# Designing a minibinder for a bacterial ABM domain

The target is a bacterial ABM domain-containing protein. Its binding site spans a helix, the loop that follows it and nearby strand residues.

Target sequence: MIVVVSQAWTKPGEEHAAAYVALSAEFGACFRDHPGYRGRRLVRGVEDRTHFTHLRYFDSVADYEECTQHPDYQDHLVAMYEHLQPYESYPREFLEVVLDEEGYQG

The starting design is an 87-residue helical minibinder: SMLEKNLRKLIKELRELIDEIEANQEVSEEAFETFQEKIKAYRKYLKQVKEMEENGIPPSKELKKLVKEARETMKRLLELVEEMMNR

Modelled complex:
Amino acid sequence: MIVVVSQAWTKPGEEHAAAYVALSAEFGACFRDHPGYRGRRLVRGVEDRTHFTHLRYFDSVADYEECTQHPDYQDHLVAMYEHLQPYESYPREFLEVVLDEEGYQG
Amino acid sequence: SMLEKNLRKLIKELRELIDEIEANQEVSEEAFETFQEKIKAYRKYLKQVKEMEENGIPPSKELKKLVKEARETMKRLLELVEEMMNR
């Protein structure tokens, strides 16, 4: 099982954060029916309220790449960018789950 | 039509932004703000096309071609922006 980790920073204000969360919820349509998809979490910085980390779980990187071919994938991603600040050097990470001690339910 | 004219203008502007970012090999704060303005227009025009179809007005061949071209150009721009920001 792998996790794809993405970082984003929204524009200041709860309206941008709320819109980003709602659009991310709609983005789930690109993943939920894929047989290699295992769930996701969108988490928000406790101190920096503009900071979000998106964790998406898949059986393999190939399964993730297949989800990115969903015909609406780019339009969902584009919509979320309306609410973001520019940022530098936070590349998407592809990580293997090597310990799952307490049971991930996503 | 007005929607066709708006989509042609949008496609031109997206291509100009792509050319700017490729030339600079970076996404400036101003370029990112321009990208966001174009996203707003893009979503508005695609929503108008969807509303036409839902109201039983089939889009013309030219409008369908422009929608496809706009989606392809926006995809290229987004991939470029992500490449520069996530390098």

Every structure and every effect on binding described here comes from computational prediction, with nothing measured. Each variant is built from and compared with the working design, the best so far.

## L46V

Is the L46V variant predicted to bind more weakly or more strongly than the starting design? Probably neither; the prediction is roughly equal. In binder helix 2, L46 only grazes target D75, and the shorter valine makes no lasting contact, so little seems to be at stake. Leucine stays.

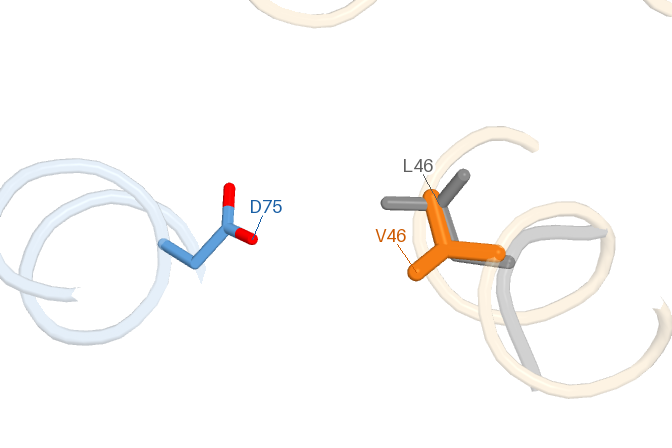
L46V beside target D75, with the old side chain gray, the new one orange and target residues blue. The close-ups each come from a single predicted structure, whose polar contacts are dashed; the text goes by what most predictions agree on, which may be fewer bonds.

## A41V and M85Q

Should A41V with M85Q be prioritized when choosing binders to make? There is no particular reason to; predicted binding is about unchanged. Binder position 41, in helix 2, makes no steady target contact with either side chain. In helix 3, M85 rests against target Y87 and shares a backbone hydrogen bond with S89. Glutamine instead bonds to the Y87 backbone and leans on S89, perhaps an even trade. Neither substitution is kept.

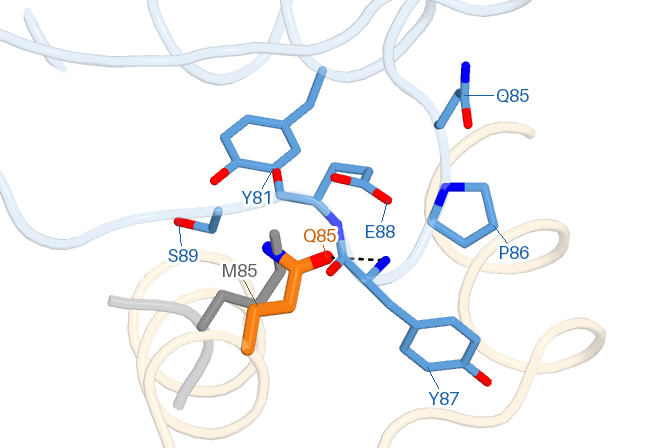
M85Q with target Y81 and the stretch from Q85 to S89.

## E82D

Is E82D modelled as affinity-enhancing, affinity-reducing or neutral? It is predicted to be enhancing. Both acids, on binder helix 3, touch and hydrogen-bond to target Y81 and form a salt bridge with R92. The differences lie elsewhere: binder M85 and N86 gain backbone hydrogen bonds with target Y90 and R92, and N86 shifts from P91 to R92. Binder Y42 and R71 lose hydrogen bonds to target D75 and P71. The shorter acid may draw the binder's tail close enough for backbone pairing. E82D enters the working design.

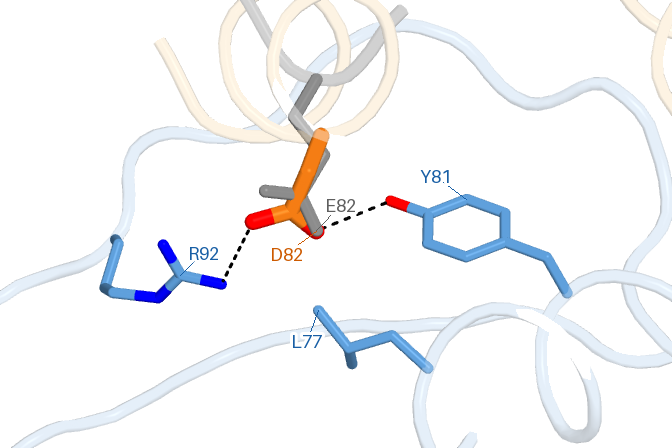
E82D with target L77, Y81 and R92.

## V81I

Would V81I be expected to weaken or strengthen binding? Weaken it, the prediction says. Both side chains, on binder helix 3, lie against target Y81. With isoleucine, binder M84 gains a hydrogen bond to target S89, but binder L78 loses target V78, and binder D82 stops nestling against Y81. The extra carbon may prop the helix away. Valine stays.

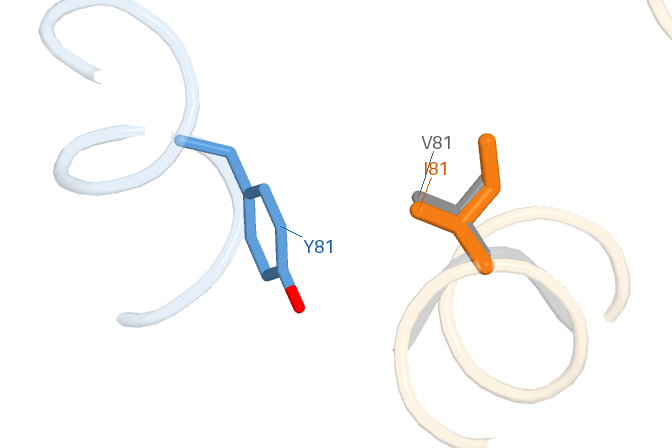
V81I beside target Y81.

## L78M and N86L

Does L78M with N86L deserve priority? No; predicted binding falls sharply. In binder helix 3, L78 touches target Q74, L77, V78 and Y81, whereas methionine reaches only L77 and V78. Leucine at binder position 86 gives up asparagine's contact and backbone bond with target R92 and lies against S89. Binder F32 and D82 also lose packing against target Y81, and the D82 salt bridge breaks. New contacts from binder Q36 and Y42 evidently do not compensate. Neither substitution can be blamed alone, and both are dropped.

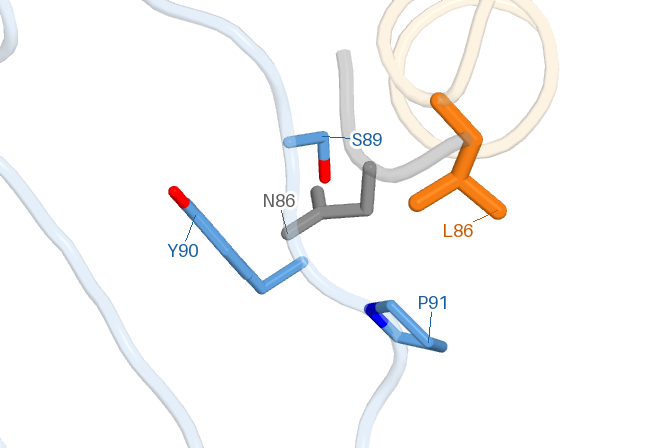
N86L with target S89, Y90 and P91, the old binder laid onto the new pose.

## R76K

How should R76K be classed: enhancing, reducing or neutral? Neutral, by prediction. Neither residue at this position in binder helix 3 holds a target contact, and the positive charge is conserved. Binder K40 loses touch with target E82, at no apparent cost. Arginine stays.

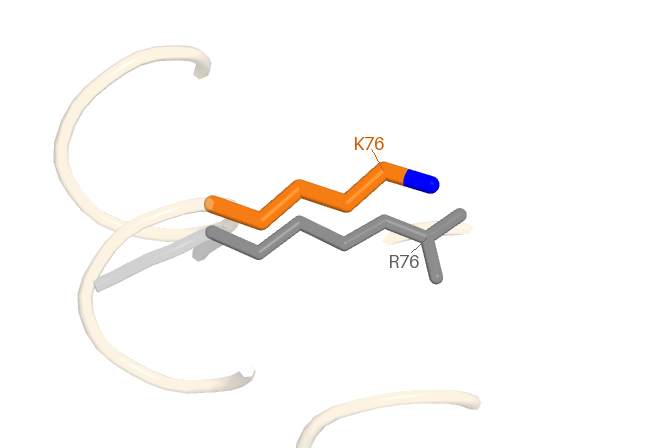
R76K, with no target residue close enough to be drawn.

## Q36F

Is the Q36F variant expected to bind more weakly or more strongly? Far more weakly, the prediction suggests. From binder helix 2, Q36 hydrogen-bonds to the backbone of target Y81 and L84. Phenylalanine cannot make those bonds, which may explain the loss, though the variant cannot be placed on the target reliably enough to read its contacts. Glutamine stays.

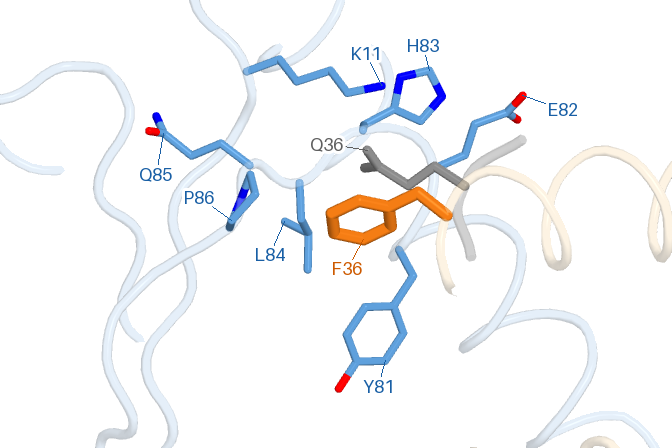
Q36F with target K11 and the stretch from Y81 to P86.

## K40Q

Should K40Q move up the list to be made? Nothing argues for it; computed binding is about the same. K40, in binder helix 2, lies against target E82, while glutamine merely brushes it. That contact appears dispensable. The working design is unchanged.

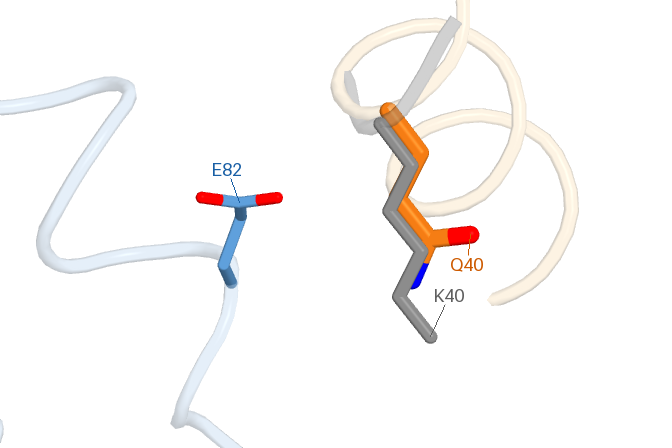
K40Q beside target E82.

## M85K

Does M85K enhance predicted affinity, reduce it or leave it alone? It is expected to reduce it. In binder helix 3, lysine keeps methionine's contact with target Y87 and backbone bond with Y90, and adds a bond to the Y87 backbone. However, binder D82 loses its packing against target Y81. Since uncharged glutamine was tolerated earlier, alongside A41V, the positive charge may be the difficulty. Methionine stays.

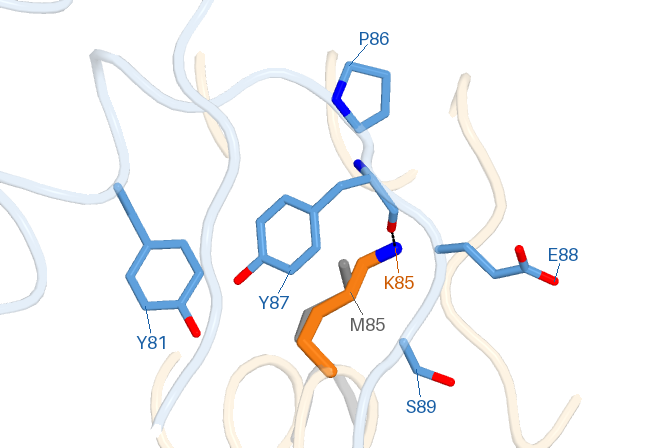
M85K with target Y81, P86, Y87, E88 and S89.

## K38L and D82E

Is K38L with D82E predicted to bind more weakly or more strongly than the working design? More weakly, as modelled. Binder position 38, in helix 2, has no steady target contact either way. Glutamate at binder position 82 keeps target Y81 but here misses R92, and the backbone bonds from binder M85 and N86 disappear. Binder E29 also leaves target P86, while binder Q36 and Y42 gain contacts. The earlier result for E82D alone points to the longer acid as the likely cause. The pair is set aside.

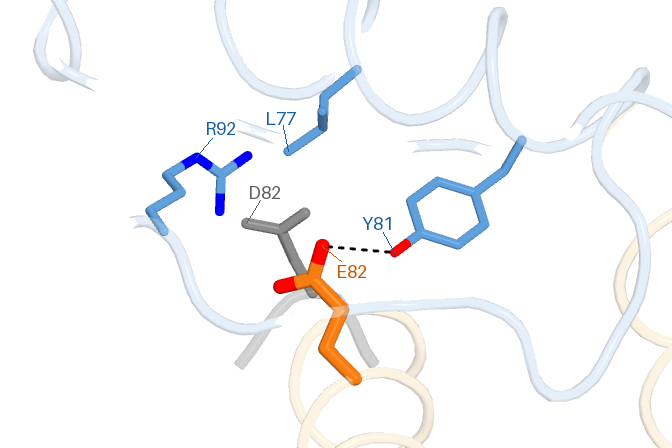
D82E with target L77, Y81 and R92.

## L14M and K38L

Is L14M with K38L worth prioritizing? Yes; predicted binding rises. Binder positions 14, in helix 1, and 38, in helix 2, make no steady target contact before or after, so the contacts do not explain the gain. Better packing within the binder is possible, but neither substitution is tested alone. Both join the working design.

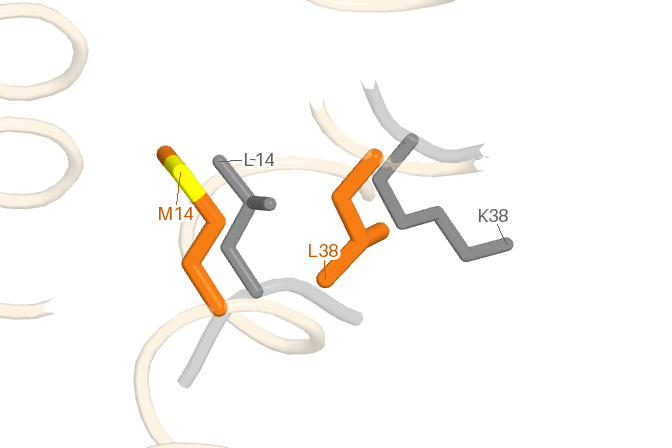
L14M and K38L, with no target residue close enough to be drawn.

## L78V

Is L78V enhancing, reducing or neutral for computed affinity? The prediction is enhancing. On binder helix 3, valine touches the same target residues as leucine: Q74, L77, V78 and Y81. Binder V81 gains contact with target Y81 and binder D82 with L77, although binder R71 loses its salt bridge to D75. The smaller hydrophobic side chain probably lets the helix settle closer. L78V is carried forward.

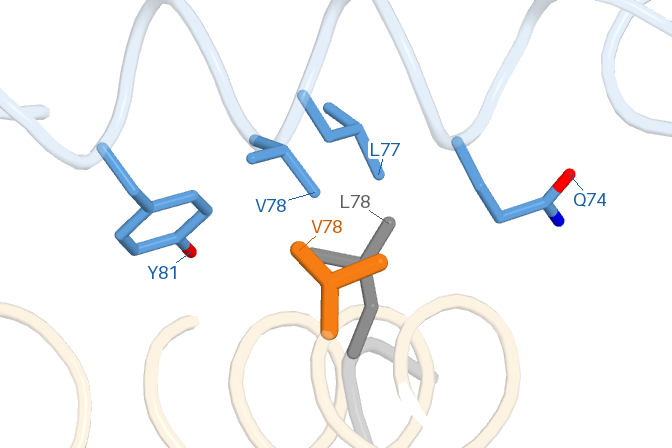
L78V with target Q74, L77, V78 and Y81.

## D82Y

Would D82Y make modelled binding weaker or stronger? Much weaker, according to the prediction. Binder D82 touches target L77 and Y81, hydrogen-bonds to Y81 and pairs with the charge of R92. Tyrosine only leans against R92. Binder V78 and V81 lose contacts too, while binder Y42, R43 and R71 gain some around target D75 and V78. A bulky, uncharged ring seems to unseat this part of helix 3. Aspartate stays.

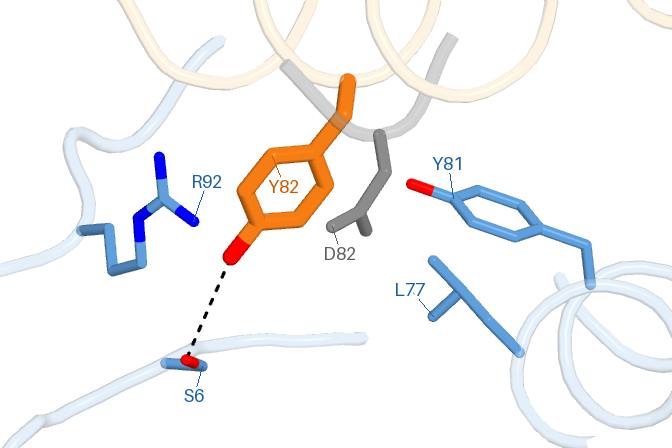
D82Y with target S6, L77, Y81 and R92.

## I39W and D82L

Should I39W with D82L be made early? No; expected binding drops steeply. I39, in binder helix 2, fits against target V78 and E82, where tryptophan may be too large. Leucine at binder position 82 can supply neither the hydrogen bond to target Y81 nor the salt bridge to R92. No reliable bound arrangement emerges, and the two effects cannot be separated. Both are discarded.

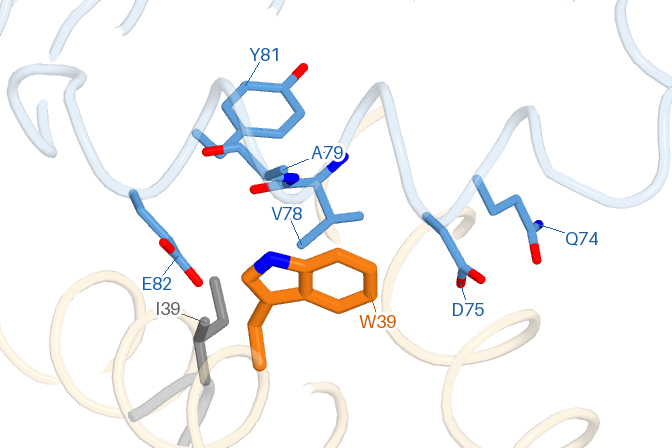
I39W with target Q74, D75, V78, A79, Y81 and E82.

## E29Y

Which class fits E29Y: enhancing, reducing or neutral? It is modelled as neutral. Glutamate and tyrosine, in binder helix 2, both rest against target P86, suggesting that this contact is indifferent to the change in chemistry. Glutamate stays.

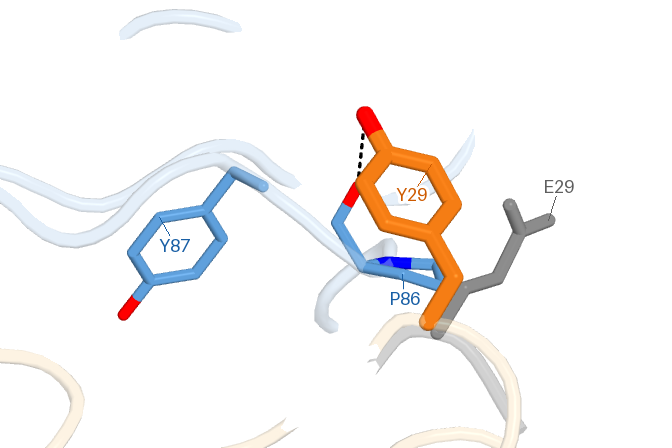
E29Y with target P86 and Y87.

## Q36Y

Would the Q36Y variant be expected to bind more weakly or more strongly? Far more weakly, by prediction. In binder helix 2, tyrosine lies against target K11 and E82 but loses glutamine's bonds to the backbone of Y81 and L84. Binder R71 regains its salt bridge with target D75, evidently to little benefit. As with phenylalanine, a ring seems unable to replace the amide. Glutamine stays.

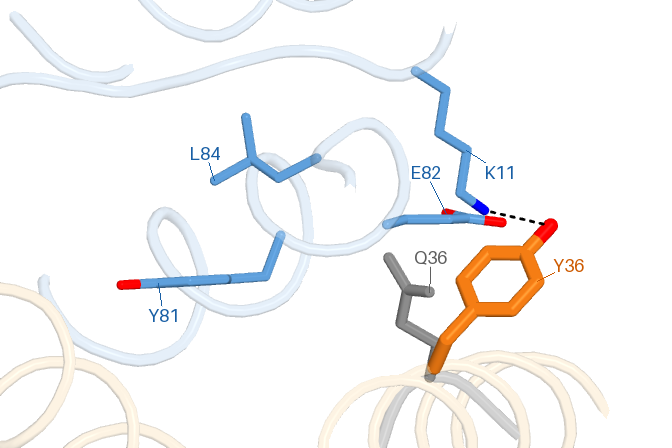
Q36Y with target K11, Y81, E82 and L84.

## The resulting design

The best design carries L14M, K38L, L78V and E82D. It is predicted to bind far better than the starting design, with a confidently modelled interface.

Its sequence is: SMLEKNLRKLIKEMRELIDEIEANQEVSEEAFETFQELIKAYRKYLKQVKEMEENGIPPSKELKKLVKEARETMKRLVELVDEMMNR

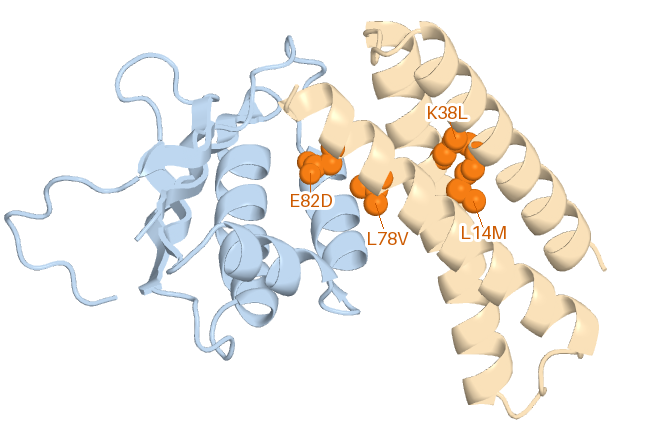
The whole final complex, with the target pale blue, the binder pale orange and side chains that differ from the start as orange spheres.

## What this target wants

The predictions favor a close hydrophobic fit around target L77, V78 and Y81. Binder F32, F35, I39 and M74 contribute to it, though none is varied alone. At binder positions 78 and 81, compact valine is preferred to the longer side chains tried.

Polar anchors flank this patch. Binder position 36 favors glutamine, which bonds to the backbone of target Y81 and L84. Binder position 82 favors aspartate, which links target Y81 and R92 and accompanies backbone pairing of binder M85 and N86 with target Y90 and R92. Binder M14 and L38 help as a pair from outside the interface, while the substitutions tried at 29, 40, 46 and 76 matter little.

The predictions argue against aromatic rings at binder position 36, a longer or uncharged residue at 82, lysine at 85, and the pairs L78M with N86L and I39W with D82L. They give no reason to chase contacts with target D75, which are lost as the design improves.